Fitting a helical minibinder to ClpS

A protein surface that mixes hydrocarbon side chains with acids and amides poses a chemical problem: a partner must cover the nonpolar groups while leaving the polar ones either in water or suitably paired. The site considered here, on the ATP-dependent Clp protease adaptor protein ClpS from Aquificota, is such a surface. The binder is a 69-residue protein that meets it with two helices. All structures are computed, and the effect of each substitution on binding is likewise a prediction rather than a measurement.

Target sequence: MGIGFEVQEEKKTEIGIPAKVIVYNDDWHTFEEVIYQLMKAIKCDLATAEALTWEIHTKGKAVVFEGDLEEALYVQNVLEEIDLSVEVII

Starting binder sequence: SERRRLRRMLRNMRRLIAKLLRRIAAIEAAAEDEDDEEAEREIRELLEKIAALLAVYVRLYLRWLRASQ

Computed backbone of the complex, before any changes:
């Protein structure tokens, strides 16, 4: 049962705040850079990352992740590794 | 590393809390009088969010201290 280790225990005991992660469009990143980083951050497939990247470009922003606060903060950290413009909404 | 991840999460949480505090200040500045019930409700909701964020912040901060050992 309990080999999901500290990650599962942390998620189970500590976060109940629902949150969303928004990525805003910028002029500094290529589509490929955004796609790759999305796949890394939210563990989605290529088609999902492509759709989100297109939405960011065409609509100016997209909600790329919905989950609890700690998960959203992790996603934000990964996206900000390449200086994407990111906001967490609660 | 876990330490670096936690440090960045804590920084982002401080930014989020500051944003909510600025929103409260903006509502106070725009309120027409002290009996503005909608402003009071909105501020109460923001304060409840800040309190929940602070509880998470303290927990993550303590984890960061342990990871720094």
């Amino acid at each position: 049962m309990g080999i999901g280790f500290e990650v599962q225990e942390e998620k189970k005991t500590e976060i109940g705040i629902p949150a969303k992660v928004i990525v805003y469009n910028d002029d500094w990143h290529t589509f490929e850079e955004v796609i790759y980083q999305l796949m890394k951050a939210i563990k989605c497939d290529l088609a999902t990352a492509e759709a989100l990247t297109w939405e960011i470009h065409t609509k100016g922003k997209a909600v790329v992740f919905e989950g609890d606060l700690e998960e959203a903060l992790y996603v934000q950290n990964v996206l900000e590794e390449i200086d994407l413009s990111v906001e967490v909404i609660i | 590393s876990e330490r670096r991840r936690l440090r960045r999460m804590l920084r982002n949480m401080r930014r989020l809390i500051a944003k909510l505090l600025r929103r409260i200040a903006a509502i106070e500045a725009a309120a027409e009088d002290e009996d503005d019930e909608e402003a009071e409700r909105e501020i109460r909701e923001l304060l409840e969010k800040i309190a929940a964020l602070l509880a998470v912040y303290v927990r993550l901060y303590l984890r960061w201290l342990r990871a720094s050992q």

In the starting design, the binder's first helix runs along the target's Leu73, Tyr74, Gln76 and Asn77 and pairs with its Glu80 and Glu87. The second helix meets the target's Ile17, Leu69, Glu70 and Ile90. Each mutant is made from the best design so far and compared with it.

The first mutant changes alanine 39 to glycine, at a position in the second helix that has no lasting contact with ClpS. It is predicted to bind about as well as the starting design, which is retained. The glycine makes no contact either, and the missing methyl group appears to matter little.

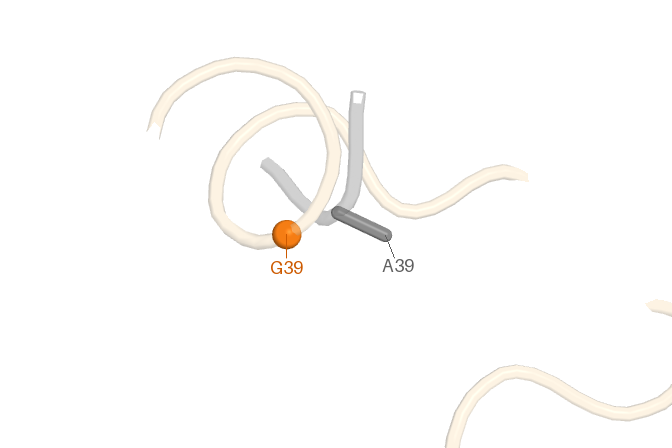
Binder alanine 39 to glycine, with no target residue near enough to draw; close-ups show the old side chain in gray, the new one in orange and target residues in blue. Dashes in these pictures mark polar contacts in a single prediction; the discussion ignores those that don't recur across predictions.

The next mutant changes lysine 19 to arginine and leucine 20 to tryptophan in the first helix. The lysine forms a salt bridge with the target's Glu87, while the leucine only grazes its Ile90. The pair is predicted to bind far worse and is dropped. No reliable bound arrangement emerges, so there are no new contacts to interpret. Arginine keeps the charge, making the bulky indole a plausible culprit, but the two effects cannot be separated.

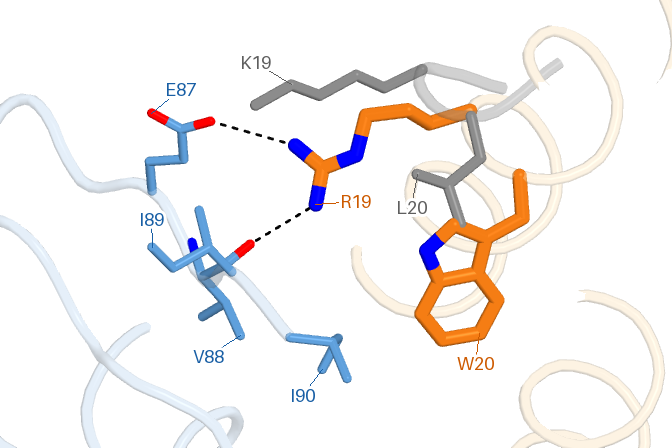
Binder lysine 19 to arginine and leucine 20 to tryptophan, beside target Glu87, Val88, Ile89 and Ile90.

Changing alanine 52 to isoleucine enlarges a second-helix residue that rests against the target's Ile17. This mutant is expected to be a much weaker binder and is set aside. Its placement on ClpS becomes uncertain. Isoleucine branches right beside the backbone, and it may not fit where a methyl group sits close to the target.

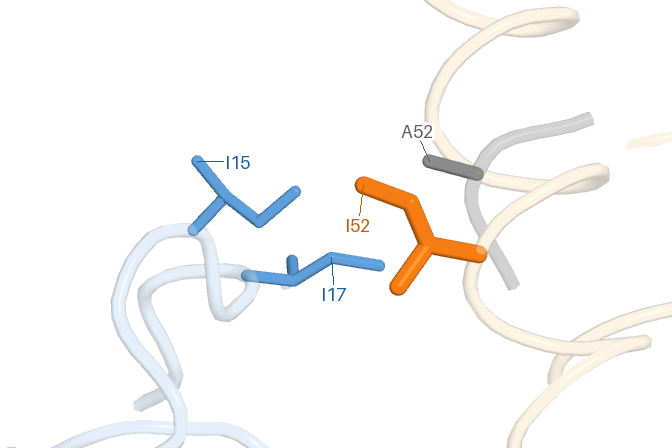
Binder alanine 52 to isoleucine, near target Ile15 and Ile17.

Another mutant combines arginine 5 to methionine in the first helix with leucine 53 to methionine in the second. The arginine lies against the target's Tyr74 and has a backbone hydrogen bond to its Asn77, and the leucine touches its Ile90. The result is predicted to bind better and becomes the best design so far. Binder Met5 keeps the tyrosine contact, and binder Arg8 now hydrogen bonds to the asparagine. Binder Met53 reaches the target's Ile17 and Leu69 as well as Ile90. A flexible, unbranched side chain plausibly suits this nonpolar cluster, although either substitution could supply the gain.

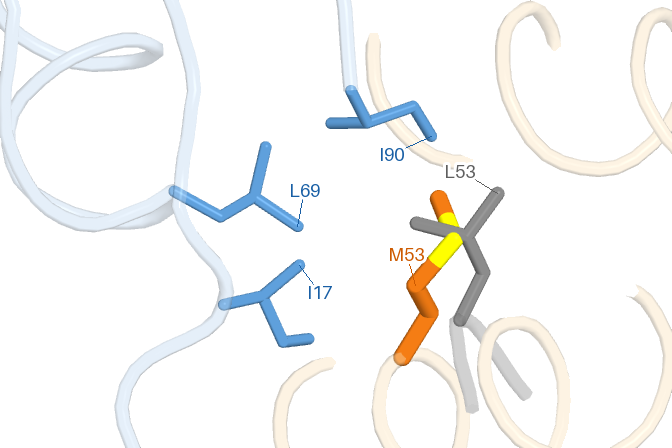
Binder leucine 53 to methionine, among target Ile17, Leu69 and Ile90.

With both methionines in place, valine 56 to leucine lengthens a second-helix side chain that only brushes the target's Ile17 and Glu70. The mutant is expected to be a stronger binder and is carried forward. The leucine settles against the target's Leu69 and Glu70, probably because its extra carbon closes a gap; leucine also favors helices more than valine does. The gain comes even though binder Arg8 loses a salt bridge to target Glu80 and binder Met13 loses touch with target Leu69.

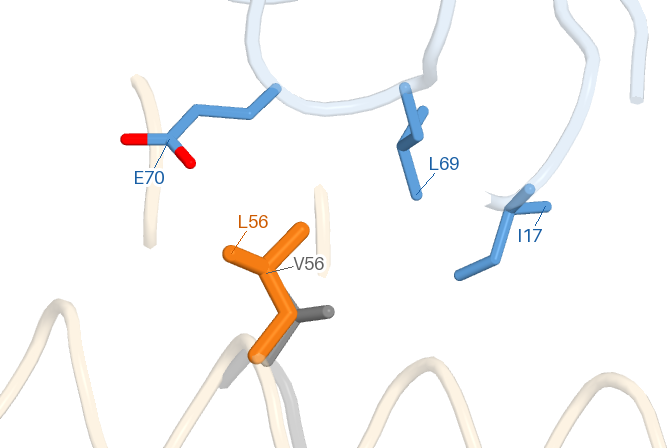
Binder valine 56 to leucine, with target Ile17, Leu69 and Glu70.

Glutamate 34 to alanine removes a charge from the binder's connecting loop, where the side chain has no regular partner on ClpS. Predicted binding is essentially unchanged, and the substitution is not kept. The alanine also stays clear of the target. The bridge from binder Arg8 to target Glu80 reappears without evident benefit.

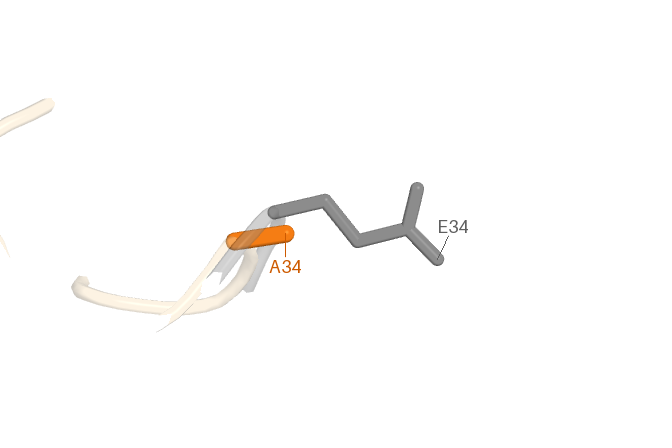
Binder glutamate 34 to alanine, with no target residue close enough to show.

Glutamate 40 to arginine reverses a charge in the second helix, outside the interface. This mutant is expected to be neither a stronger nor a weaker binder, so the glutamate stays. Although the site carries several acids, the arginine finds none of them, presumably because it is too distant.

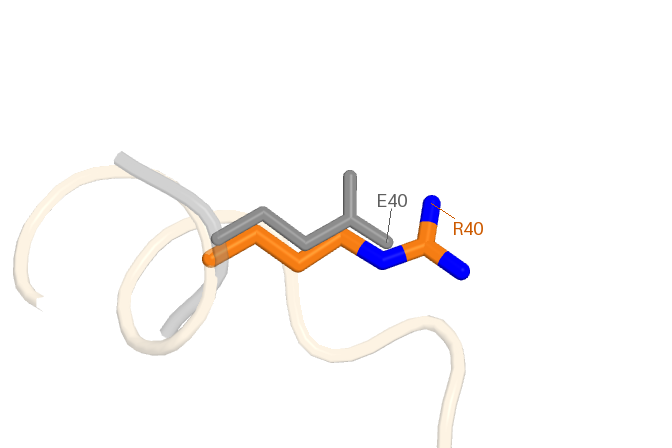
Binder glutamate 40 to arginine, with no target residue in range.

Glutamate 40 to arginine is then paired with tyrosine 57 to histidine, also in the second helix. Neither original residue holds a contact with ClpS. The mutant is predicted to bind about equally well and is not adopted. Neither replacement engages the target, which suggests that the interface does not depend on this tyrosine.

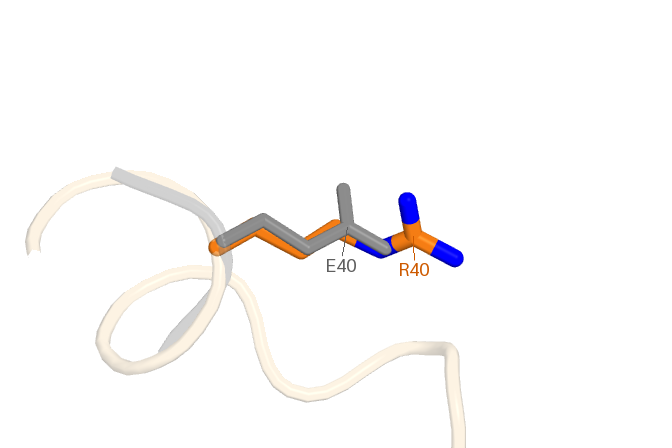
Binder glutamate 40 to arginine in the double mutant, with no target residue nearby.

Aspartate 35 to glycine in the loop and valine 58 to alanine in the second helix trim side chains that lie off the interface. Expected binding stays about the same, and the best design so far stands. The smaller residues remain out of contact, so they probably leave the binding face as it is.

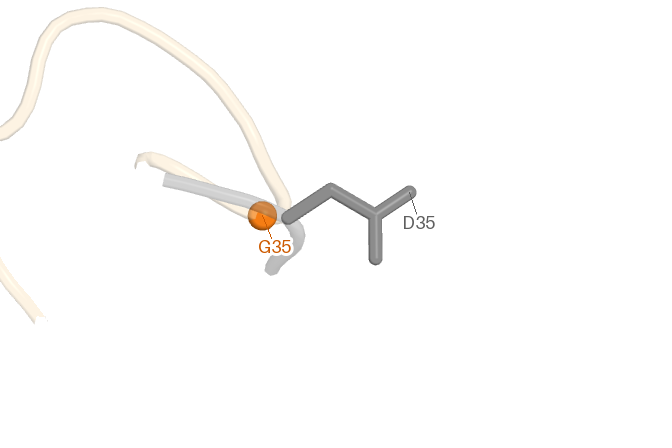
Binder aspartate 35 to glycine, with no target residue near enough to appear.

Alanine 52 to leucine again replaces the methyl group that meets the target's Ile17. The mutant is predicted to bind no better and no worse, and alanine is retained. Leucine touches the same target residue. It branches farther from the backbone than isoleucine, which may explain why it is tolerated, but the isoleucine was tested before binder positions 5, 53 and 56 changed, so the comparison is imperfect.

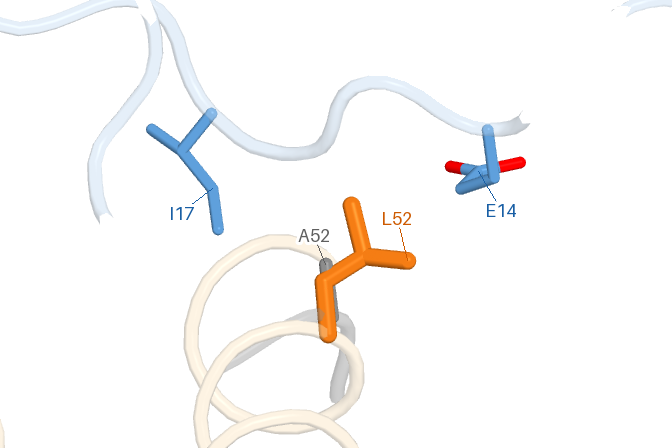
Binder alanine 52 to leucine, near target Glu14 and Ile17.

A related mutant joins alanine 52 to leucine with arginine 15 to lysine. The alanine sits against target Ile17, whereas the arginine, in the first helix, has no persistent partner on ClpS. This is expected to be a comparable binder and is not kept. The lysine makes no contact, the leucine spans target Ile15 and Ile17, and binder Lys49 loses its hydrogen bond to the backbone of target Ile90. These changes may offset each other, or each may be minor.

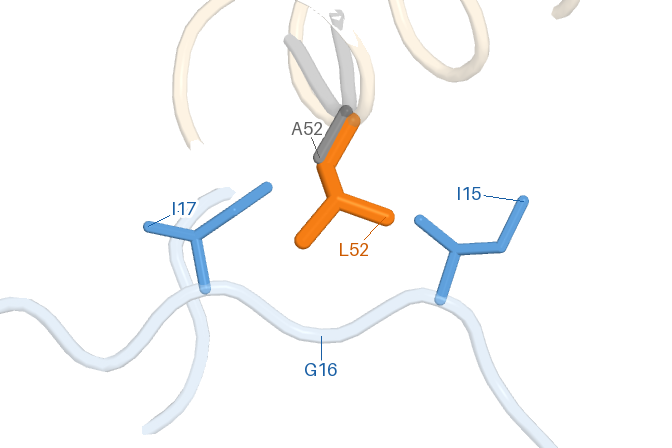
Binder alanine 52 to leucine, beside target Ile15, Gly16 and Ile17.

Methionine 53 to tryptophan alters the residue that lies among the target's Ile17, Leu69 and Ile90. The mutant is predicted to bind much worse, so methionine remains. No dependable complex is obtained. The likely reason is steric, since a broad, rigid indole cannot bend into a space that accepts leucine or methionine.

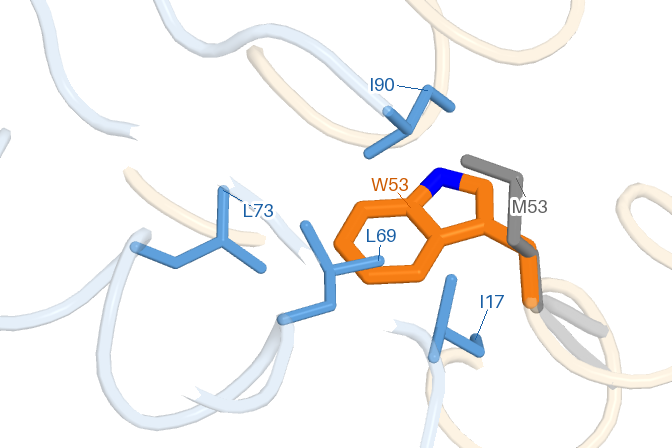
Binder methionine 53 to tryptophan, laid onto the earlier design's pose, with target Ile17, Leu69, Leu73 and Ile90.

Next come methionine 13 to leucine and tyrosine 57 to histidine. The methionine, in the first helix, leans on the target's Leu73, while the tyrosine has no steady contact. The mutant is predicted to bind better, and both substitutions are carried forward. Binder Leu13 still meets target Leu73, and His57 stays off the interface. Because the histidine made no evident difference earlier, the leucine is the likelier cause, perhaps covering the same spot with less flexibility to lose. The contacts alone do not explain the gain, as binder Leu16 and Lys49 both lose their hold on target Ile90.

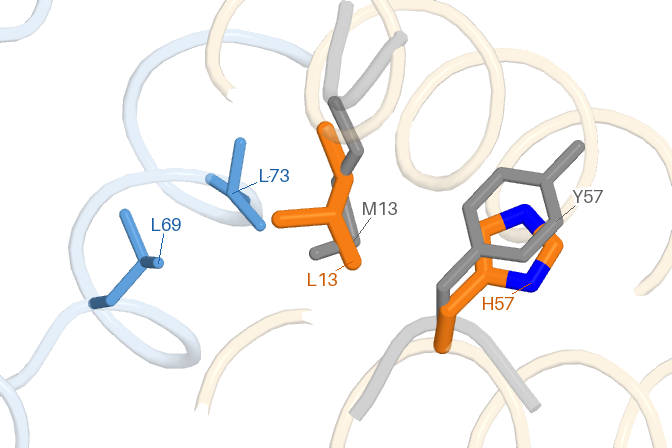
Binder methionine 13 to leucine and tyrosine 57 to histidine, with target Leu69 and Leu73.

Methionine 5 to histidine and asparagine 12 to isoleucine both fall in the first helix. The methionine covers the target's Tyr74 and Asn77, and the asparagine meets its Gln76. This mutant is expected to be a far weaker binder and is discarded. The histidine only skims target Tyr74, Asn77 and Glu81, and binder Met9 also loses the tyrosine. The isoleucine touches target Leu73 and Gln76, and binder Leu16 regains target Ile90. Uncovering the aromatic ring could be costly, as could placing hydrocarbon beside the target's amides, but neither substitution is tested alone.

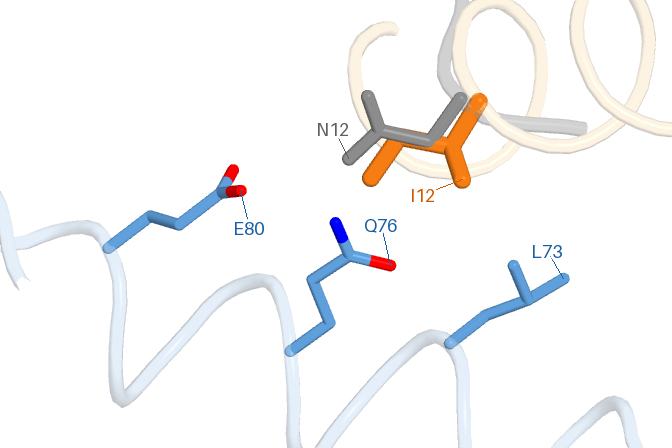
Binder asparagine 12 to isoleucine, near target Leu73, Gln76 and Glu80.

Aspartate 35 to glycine in the loop is now combined with glutamate 45 to aspartate in the second helix. Neither original acid engages ClpS. The mutant is predicted to bind much as before and is not adopted. The replacements also lack target partners, which probably accounts for the indifference.

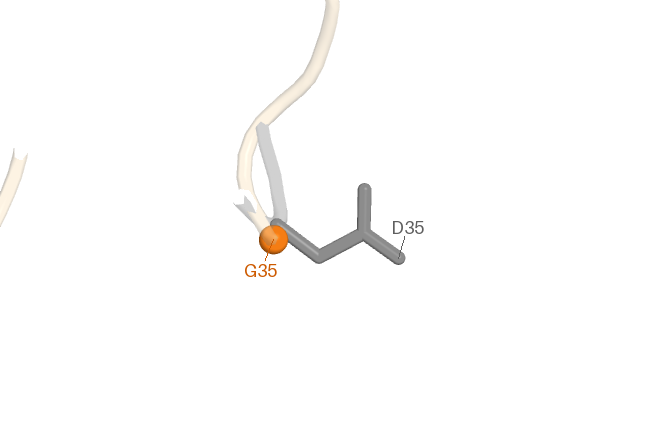
Binder aspartate 35 to glycine, with the old binder laid onto the new pose and no target residue close enough to draw.

Leucine 20 to alanine shortens a first-helix residue that now rests on the target's Ile90, and arginine 66 to alanine removes a second-helix charge with no target partner. The mutant is expected to be a similar binder, and neither substitution is kept. Neither alanine reaches ClpS, so the leucine's contact seems dispensable, perhaps because binder Met53 also covers that isoleucine.

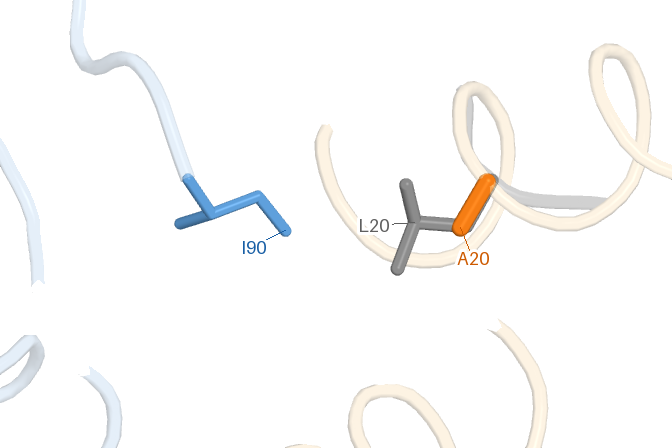
Binder leucine 20 to alanine, beside target Ile90.

The best design overall carries arginine 5 to methionine, methionine 13 to leucine, leucine 53 to methionine, valine 56 to leucine and tyrosine 57 to histidine. It is predicted to bind far better than the starting design, and its interface is modelled with confidence.

Final binder sequence: SERRMLRRMLRNLRRLIAKLLRRIAAIEAAAEDEDDEEAEREIRELLEKIAAMLALHVRLYLRWLRASQ

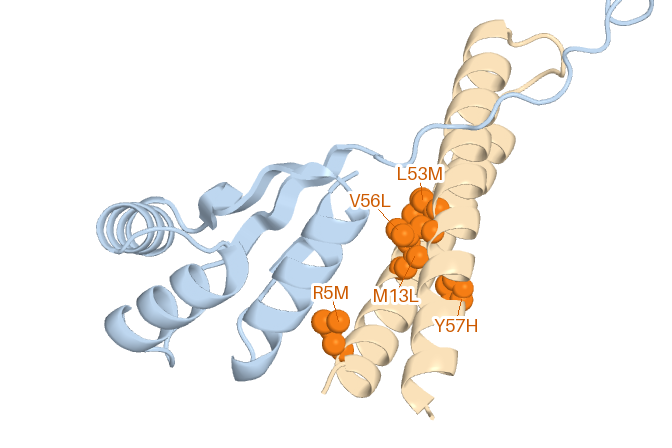
The final complex, with the target in pale blue, the binder in pale orange and side chains that differ from the start as orange spheres.

The predictions favor medium-sized nonpolar side chains at the center of this interface: binder Met53 among target Ile17, Leu69 and Ile90, binder Leu56 against target Leu69 and Glu70, and binder Met5, Met9 and Leu13 along target Leu73 and Tyr74. Around them, the favored design keeps Leu16 on target Val88 and Asn12 beside target Gln76. It answers the target's acids with positive charges, pairing binder Arg8 with Glu80, Lys19 with Glu87, and Arg59 and Arg63 with Glu70. Alanine suffices at binder position 52, and substitutions confined to positions off the interface offer little.

The predictions disfavor tryptophan at binder position 53 and, at least in the starting design, isoleucine at 52. They also count against the binder pairs Arg19 with Trp20 and His5 with Ile12. On this surface, they reward a nonpolar side chain for its reach and shape more than for its bulk.